# Replacements in a nanobody against a DUF1285 domain-containing protein

A single exposed tyrosine on a helix of the target formed the centre of this site, with side chains from two of the binder's loops gathered around it. The target was a DUF1285 domain-containing protein from Gammaproteobacteria, and the binder was a nanobody, a single antibody domain that recognizes its partner through three loops (CDR1 to CDR3). No laboratory binding data inform this account: every structure and every outcome was computed.

Target sequence: MTDKLDTLAGALPAGKGKAEADWNPPLSGHLDMCIGRDGNWFYQGEPMVREVLVKLFAGILRLEQGCYYLVTPVEKYSITVDGLPFVSRQLEVRDPGPHQQVVVTSNVGDVVVLGSEHPLCFRPAGNAEAVPCIHVRDGLYMLLQRSHFYQLAEMALEQSGDSDSIPGILSCGMLFALHV

Starting binder sequence: QVQLVESGGGSVQAGGSLRLSCAASGQTPYFFLMGWFRQAPGKEREGVAALLIFGGRTYYADSVKGRFTVSLDNAKNTVYLQMNSLKPEDTALYYCAARDGLSRRFLDSETYSYWGQGTQVTVSA

Here is the predicted structure of the unmutated complex.
Amino acid sequence: MTDKLDTLAGALPAGKGKAEADWNPPLSGHLDMCIGRDGNWFYQGEPMVREVLVKLFAGILRLEQGCYYLVTPVEKYSITVDGLPFVSRQLEVRDPGPHQQVVVTSNVGDVVVLGSEHPLCFRPAGNAEAVPCIHVRDGLYMLLQRSHFYQLAEMALEQSGDSDSIPGILSCGMLFALHV
Amino acid sequence: QVQLVESGGGSVQAGGSLRLSCAASGQTPYFFLMGWFRQAPGKEREGVAALLIFGGRTYYADSVKGRFTVSLDNAKNTVYLQMNSLKPEDTALYYCAARDGLSRRFLDSETYSYWGQGTQVTVSA
């Protein structure tokens, strides 16, 4: 934990760690901050282990023209993201059956329901050509971990009866493919 | 780029055993199934055994059920085919295959997208 990170955190409005669309300060520089493929955050090569701070910074993350930024009312810093910025940590299926909802929680506390606003799709990430991911907000995606993806695949098999073709998993009345 | 590399083929007398290995390397997608297929001279390729990567479920052709066992080493991304009580009719080129699509056609070669080069198994009378 460094003075720079504490200063940046202190510049955020109280009670809200979420970037506002109106915040458009000029680029202030680059932070030596990296979000790794497993969703762990590093500052100057050291793990950021305070979850409250990580969640705060995740809330001000913005993607612009292929580059990731932390944005406050007065400062904007580019950072490095190796793959996708978020990773799934919890997956729950509510009301299994034709009206089910797939609820996914990210490693930084985002809770989304698979559906039209948070679709499951396959995107490039780092060196991988296509990985399963879920849209969180504003072009930011979370990686659906293998265990969670396979949990959905197992459910899709169980719910398909004896059908030869298993087109995907249902959530919020929409069908999402589990393949590219 | 995904690569599937088979090993463990060879010659054995009827009643013997062999264990085939298939290692997956490269930028592997989230495979749903890995399986084994075989092709004898003058015959069409046929499914032998398949394993769901999740849940541990396995599927076998009737001709090998009870004699062959497919298994997975998650740590090494390696699938094995243990072949016991081998018969001359098991002589074939054995292929490892994988797919990232979900289908109940577990032993249908048309549903698999990733293939190895094959390893020869020869069973003498």
């Amino acid at each position: 934990m460094t003075d720079k990170l504490d200063t940046l955190a202190g510049a955020l409005p109280a009670g809200k760690g979420k970037a506002e669309a109106d915040w458009n300060p000029p680029l202030s520089g680059h932070l030596d901050m990296c979000i790794g493929r497993d969703g762990n955050w590093f500052y100057q090569g050291e793990p950021m282990v305070r979850e409250v701070l990580v969640k705060l910074f995740a809330g001000i993350l913005r993607l612009e023209q292929g580059c990731y930024y932390l944005v406050t009312p007065v400062e904007k810093y580019s950072i490095t993201v190796d793959g996708l910025p978020f990773v799934s940590r919890q997956l729950e299926v509510r009301d299994p059956g034709p009206h089910q909802q797939v609820v996914v929680t990210s490693n930084v506390g985002d809770v989304v329901v698979l559906g039209s606003e948070h679709p499951l799709c396959f995107r490039p990430a780092g060196n991988a050509e296509a990985v399963p991911c879920i849209h969180v907000r504003d072009g930011l995606y979370m990686l659906l971990q293998r265990s969670h993806f396979y949990q959905l695949a197992e459910m899709a098999l169980e719910q398909s009866g004896d059908s030869d073709s298993i087109p995907g998993i249902l959530s919020c009345g929409m069908l999402f493919a589990l393949h590219v | 780029q995904v690569q599937l590399v088979e090993s463990g083929g060879g010659s054995v007398q009827a009643g013997g055993s062999l264990r085939l290995s298939c290692a997956a390397s490269g930028q592997t997608p989230y495979f749903f199934l890995m399986g084994w297929f075989r092709q004898a001279p003058g015959k069409e390729r046929e499914g032998v055994a398949a394993l769901l990567i999740f849940g541990g479920r396995t599927y076998y052709a009737d001709s090998v059920k009870g004699r062959f066992t497919v298994s997975l080493d998650n740590a090494k991304n390696t699938v094995y085919l243990q072949m016991n009580s081998l018969k001359p009719e098991d002589t074939a080129l054995y292929y490892c295959a994988a797919r990232d699509g979900l289908s109940r056609r577990f032993l249908d070669s048309e549903t698999y997208s990733y293939w190895g080069q094959g390893t020869q198994v020869t069973v003498s009378a």

Residues were numbered sequentially along each chain shown, not by an antibody scheme. The central tyrosine was the target's Y150. In the starting model, binder residues Y30 and F32 (CDR1) and I53 and F54 (CDR2) packed against it. Nearby, Y30 also reached the target's P132, R146 and F149. CDR3 lay across a neighbouring area, where the binder's L102 met the target's A153, L157 and I166, and R104 made hydrogen bonds around S160 to D164. Acidic residues E129, E154 and E158 gave parts of the target's surface a negative character. Each mutant below was compared with the template, meaning the best design up to that point.

## 1. I53L

This replacement was made in CDR2, where the binder's I53 packed on the target's Y150. The sequence containing I53L was predicted to bind the target with about unchanged tightness, so the template stayed as it was. L53 packed on Y150 as before. Isoleucine and leucine are similar in size and equally greasy, which probably explains the result.

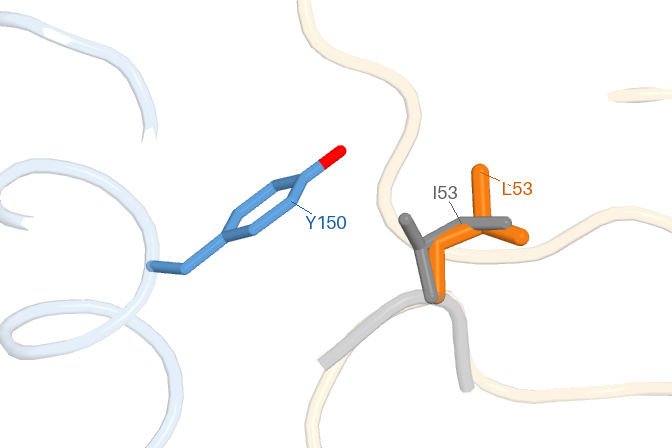
Close-up of I53L beside the target's Y150, with the old side chain in gray, the new one in orange and the target's residues in blue. Here and below, any dashes link polar atoms that lie close in one sampled model; the description keeps to bonds found in a majority of the models.

## 2. G55L

The binder's G55, also in CDR2, came near the target's E154 without making firm contact. It seemed that G55L, when placed in the template, was inconsequential for predicted binding, and the template was kept. L55 now packed on E154. A greasy side chain gains little from a charged neighbour, which may be why the added contact brought no benefit.

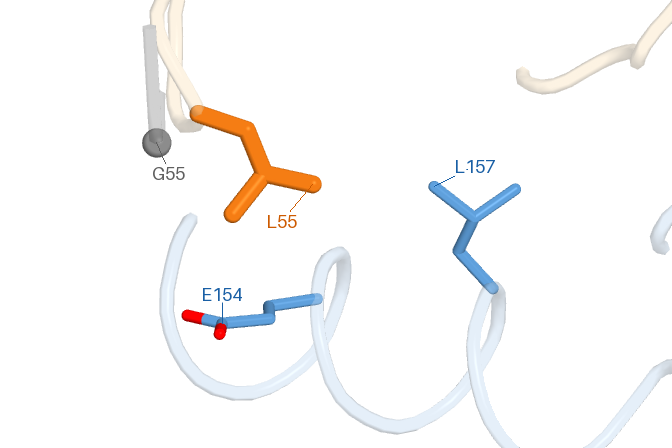
Close-up of G55L near the target's E154 and L157.

## 3. L33A and S103T

Two replacements were made together. The binder's L33, in CDR1, had no steady contact with the target, while S103, in CDR3, used its side chain to hydrogen-bond to the backbone of D164. Swapping in L33A and S103T was predicted to leave the binder a stronger binder of the target, and this mutant became the new template. A33 still had no steady target contact, and T103 kept the bond to D164, as expected of another hydroxyl side chain. The contacts therefore did not explain the gain, and it could not be assigned to either replacement.

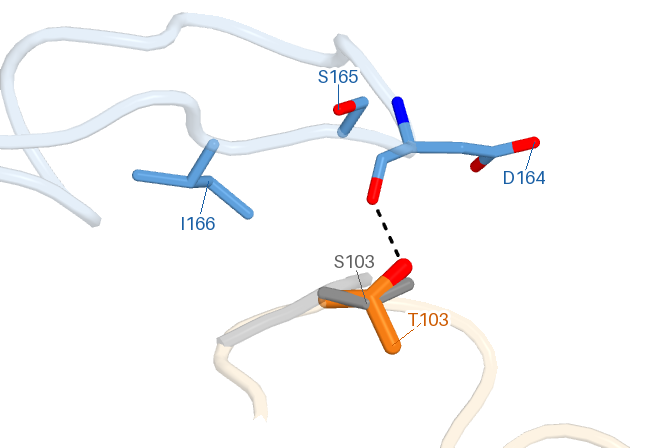
Close-up of S103T near the target's D164, S165 and I166.

## 4. F31W and L102W

In CDR1, the binder's F31 hydrogen-bonded to the target's Y150 through its backbone. In CDR3, L102 packed on A153 and I166. From what the model said, F31W with L102W likely had almost no effect on binding, and the template stood. W31 kept its backbone bond. The larger W102 added packing on L178 and H179 and a side-chain hydrogen bond to the backbone of L178, but Y30 and F32 lost their packing on Y150. Losses at the central tyrosine may have offset the gains, though the contacts could not settle this.

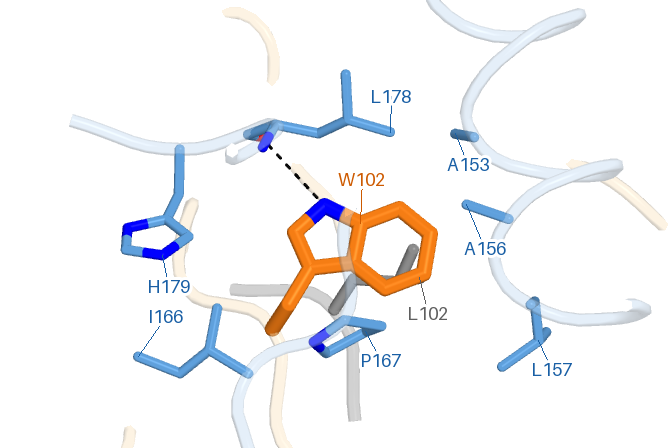
Close-up of L102W among the target's A153, A156, L157, I166, P167, L178 and H179.

## 5. P29Q and L102I

The binder's P29, in CDR1, sat close to the target's R146 without firm contact, and L102 again packed on A153 and I166. Our model suggested that P29Q with L102I hindered recognition of the target, so neither was carried forward. Q29 gained backbone hydrogen bonds to R146 and Y150, and I102 packed on A153, L157 and I166. Elsewhere, Y30 lost its packing on Y150, and R104 lost its packing on D164. The replaced residues themselves made more contacts than before, so the contacts gave no clear reason for the decline.

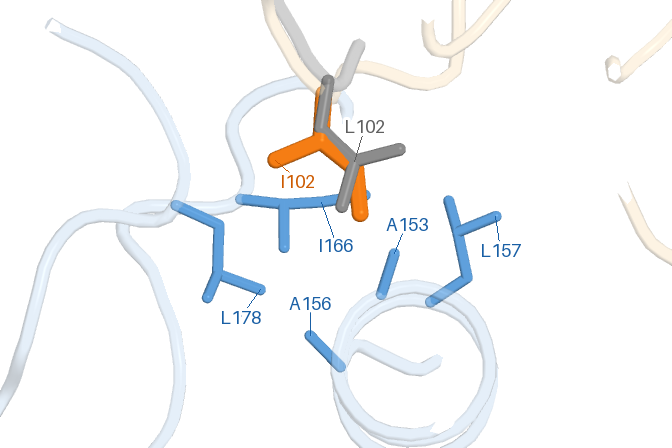
Close-up of L102I near the target's A153, A156, L157, I166 and L178.

## 6. D100R

This was a single replacement in CDR3. The binder's D100 lay near the target's L178 and H179 but made little of either. The D100R mutant's engagement with the target was predicted to intensify, and it became the new template. R100 formed a salt bridge with E129, and its side chain hydrogen-bonded to the backbone of A130. P29 now packed on E129, and Q27 on A128. The likely reason was charge: a positive side chain had replaced a negative one beside an acidic residue.

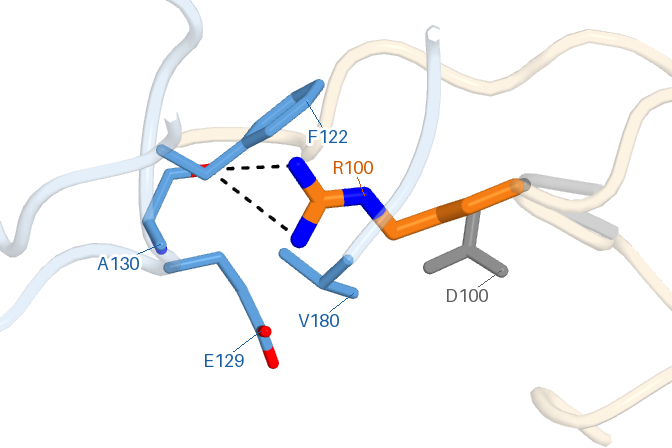
Close-up of D100R near the target's F122, E129, A130 and V180.

## 7. F32L and R57K

The binder's F32, in CDR1, packed on the target's F149, Y150, A153 and L178. R57, in CDR2, only came near L157 and E158. The sequence containing F32L and R57K was predicted to bind the target about as tightly as before, and the template was unchanged. L32 kept F149 and Y150 but gave up A153 and L178, while K57 made no steady contact. Leucine is smaller than phenylalanine but still greasy, which may be why the loss of contact cost so little.

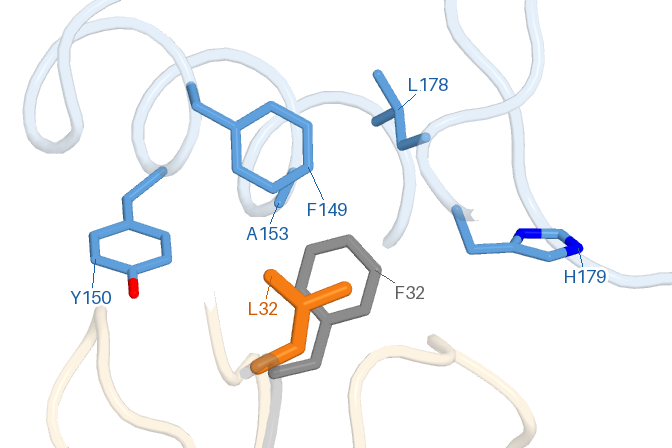
Close-up of F32L near the target's F149, Y150, A153, L178 and H179.

## 8. Q27R and L102Y

The binder's Q27, in CDR1, packed on the target's A128. L102 packed on A153 and I166 and shared a backbone hydrogen bond with I166. It seemed that Q27R with L102Y, when placed in the template, was close to inconsequential for predicted binding, and the template was retained. Y102 kept I166, exchanged A153 for L178 and H179, and preserved the backbone bond. R27 packed on the target's R37. Two positive charges side by side are unfavourable, which may have cancelled any benefit from the tyrosine.

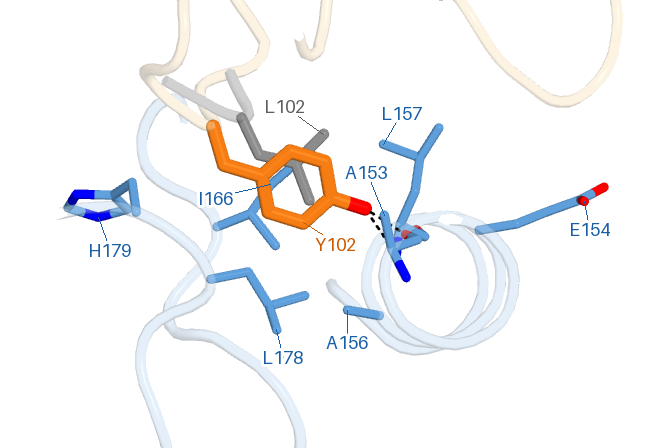
Close-up of L102Y near the target's A153, E154, A156, L157, I166, L178 and H179.

## 9. G101S

The binder's G101, in CDR3, approached the target's H179 without settling on it. Swapping in G101S was predicted to leave the binder about an equally good binder of the target, and the template was kept. S101 made no steady contact with the target. With no new interaction from the small polar side chain, a neutral result was unsurprising.

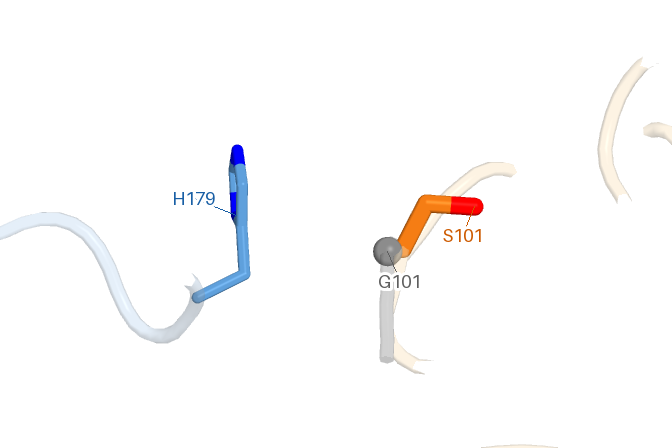
Close-up of G101S near the target's H179.

## 10. R100Y and Y114W

Both replaced residues, in CDR3, touched the target's E129. The binder's R100 made a salt bridge with it and a hydrogen bond to the backbone of A130, while Y114 packed on it and hydrogen-bonded to it. From what the model said, R100Y with Y114W likely diminished binding, and the template stood. Y100 kept the bond to A130 and packed on V180 but could not replace the salt bridge, and W114 scarcely met E129. The weakened polar hold on E129 was the probable cause, with the two replacements' shares unresolved.

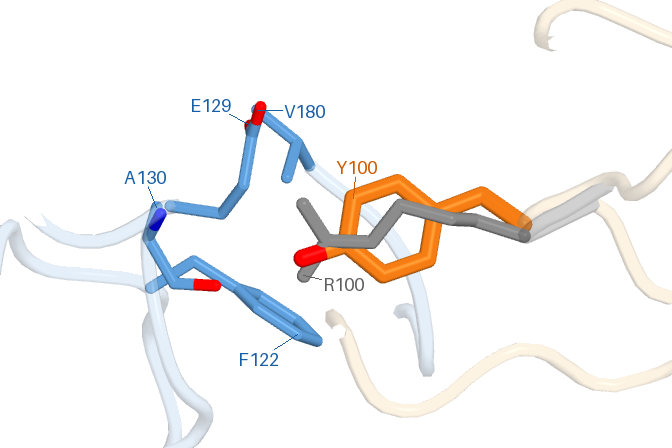
Close-up of R100Y near the target's F122, E129, A130 and V180.

## 11. F32E and F54Y

The binder's F32 packed on the target's F149, Y150, A153 and L178. F54, in CDR2, packed on Y150, A153 and E154. Our model suggested that F32E with F54Y severely hindered recognition of the target, and the template was kept. Y54 held all three of its contacts, whereas E32 had no steady contact at all. A charged side chain suits a greasy setting poorly, so F32E was the likelier culprit, although the pair was not separated.

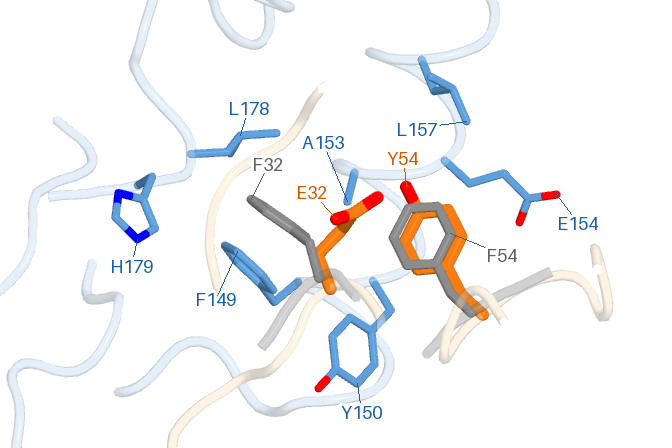
Close-up of F54Y and F32E near the target's F149, Y150, A153, E154, L157, L178 and H179.

## 12. F54E and R100N

Here the binder's F54, packed on the target's Y150, A153 and E154, was replaced along with R100, which held E129 and the backbone of A130. The F54E and R100N mutant's engagement with the target was predicted to fade dramatically, and the template remained. E54 kept only Y150, and N100 lost both of arginine's interactions. The binder's R57 gained salt bridges with E154 and E158, but F32 lost F149, Y150 and L178. The pair had removed an aromatic side chain and a favourable charge, and either loss may have contributed.

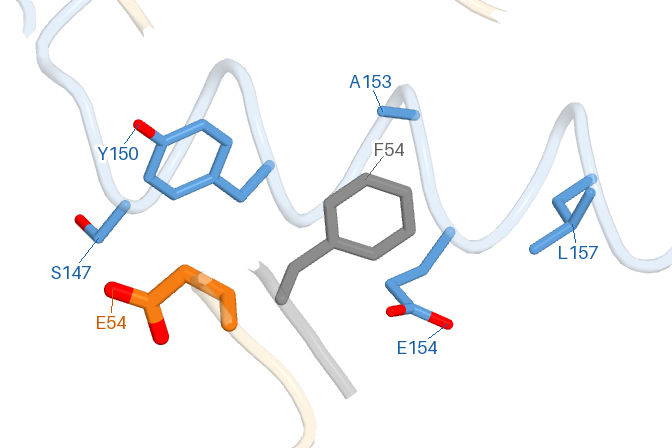
Close-up of F54E near the target's S147, Y150, A153, E154 and L157.

## 13. Q27Y and Y114G

The binder's Q27 packed on the target's A128, and Y114 packed on and hydrogen-bonded to E129. The sequence containing Q27Y and Y114G was predicted to bind the target more loosely, and the template was not changed. Y27 formed a hydrogen bond with N127 and packed on it, but G114 made no steady contact. Y30 also lost its bond to the backbone of L144, and R100 its bond to the backbone of A130. Glycine has no side chain with which to replace the tyrosine's contacts, a plausible part of the decline.

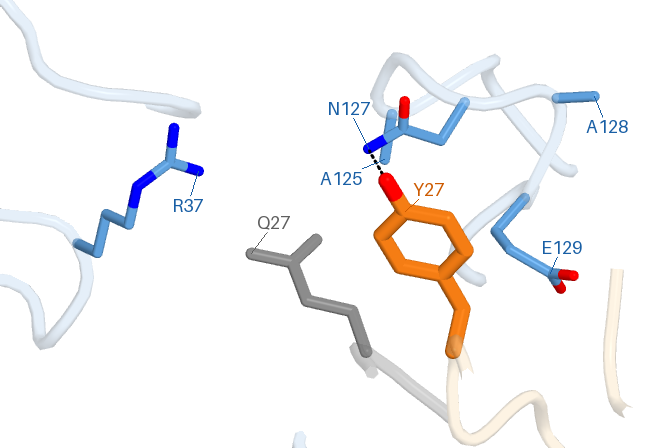
Close-up of Q27Y near the target's R37, A125, N127, A128 and E129.

## 14. F32L and G101S

These two replacements were now combined. The binder's F32 packed on the target's F149, Y150, A153 and L178, and G101 lay near H179. It seemed that F32L with G101S, when placed in the template, was favorable to predicted binding, and the mutant became the new template. L32 kept F149 and Y150, and S101 stayed only loosely near I166 and H179. Y30 gained V131, R57 gained L157, and L102 exchanged I166 for P167, but T103 lost its bond to the backbone of D164. These mixed changes did not explain the improvement, which belonged to the pair: G101S alone had been neutral.

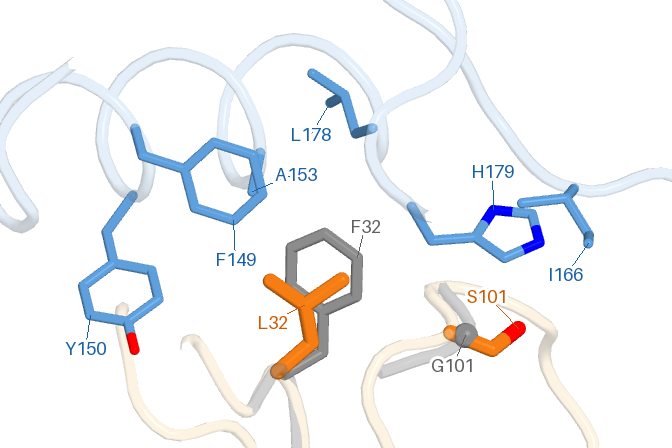
Close-up of F32L and G101S near the target's F149, Y150, A153, I166, L178 and H179.

## 15. Y30W and G55K

The binder's Y30 packed on the target's V131, P132, Q145, R146 and F149, and its side chain hydrogen-bonded to the backbone of L144. G55 lay near E154. Swapping in Y30W and G55K was predicted to leave the binder a weaker binder of the target, and the template stood. W30 packed on L143 and L144 but lost V131 and the hydrogen bond. K55 packed on E154 and formed a salt bridge with E158. The lost polar contact at position 30 may have outweighed the new charge pairing.

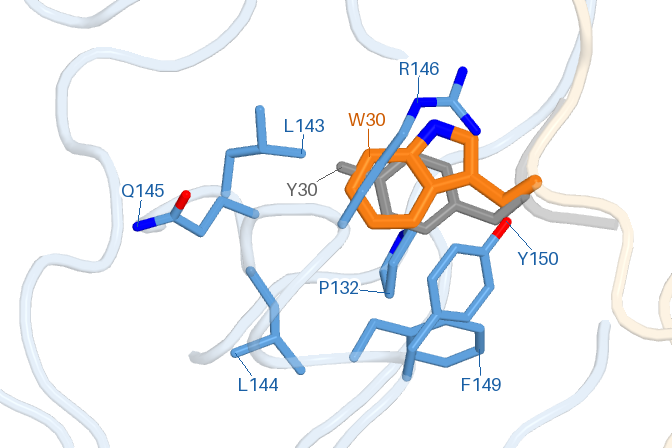
Close-up of Y30W near the target's P132, L143, L144, Q145, R146, F149 and Y150.

## 16. I53L and G55K

The binder's I53 packed on the target's Y150, and G55 lay near E154. From what the model said, I53L with G55K likely had little or no effect on binding, so the template was kept. L53 held Y150, and K55 formed a salt bridge with E158. Meanwhile, T28 lost its backbone bond to R146, and R57 lost its packing on L157. These losses may have offset the favourable charge pairing.

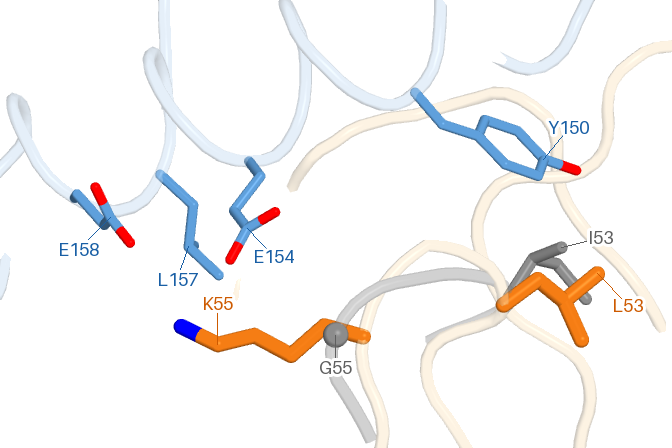
Close-up of G55K and I53L near the target's Y150, E154, L157 and E158.

## 17. Y30W and S109P

The binder's Y30 was again replaced, with its packing around the target's R146 and F149 and its hydrogen bond to the backbone of L144. S109, in CDR3, had no steady target contact. Our model suggested that Y30W with S109P hindered recognition of the target, and the template was retained. W30 packed on V131, P132, L143, R146 and F149 but again lacked the bond to L144, while P109 touched nothing. Loss of that polar contact was a plausible reason, though an effect of the proline could not be excluded.

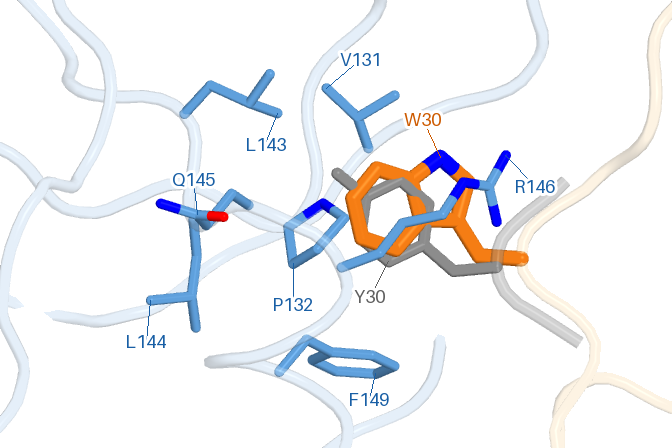
Close-up of Y30W near the target's V131, P132, L143, L144, Q145, R146 and F149.

## The final design

The best design was the mutant from section 14, carrying F32L, L33A, D100R, G101S and S103T relative to the start. It was predicted to bind far better than the starting design.

Final binder sequence: QVQLVESGGGSVQAGGSLRLSCAASGQTPYFLAMGWFRQAPGKEREGVAALLIFGGRTYYADSVKGRFTVSLDNAKNTVYLQMNSLKPEDTALYYCAARRSLTRRFLDSETYSYWGQGTQVTVSA

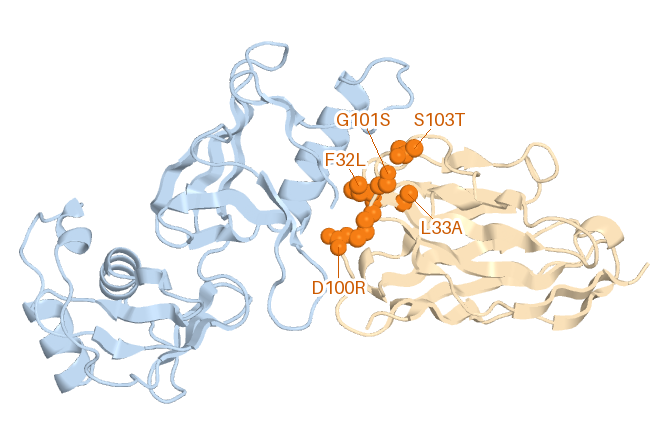
The whole final complex, with the target in pale blue, the binder in pale orange and the side chains that differ from the start shown as orange spheres.

## What this target wanted from a binder

The predictions favored a greasy cluster around the target's Y150 and F149, flanked by polar contacts. At binder position 30, tyrosine was preferred, since it combined packing with a hydrogen bond to L144; both mutants with tryptophan there were predicted to be weaker, each alongside a second replacement. Position 32 accepted phenylalanine or leucine, while glutamate appeared in a much weaker pair. Position 54 called for an aromatic side chain, and glutamate there was best avoided, although it was tested only together with R100N. Position 53 tolerated isoleucine or leucine.

Beside the target's E129, the clearest single lesson was arginine at position 100 in place of aspartate. Tyrosine at 114 also appeared worth keeping, as both pairs that removed it were predicted to be weaker. Position 102 tolerated large aromatic side chains without evident gain. Position 55 accepted leucine or lysine, so a new contact there, even a salt bridge, was no assurance of improvement. The benefits of L33A with S103T and of F32L with G101S were best treated as properties of each pair, because the contacts explained neither.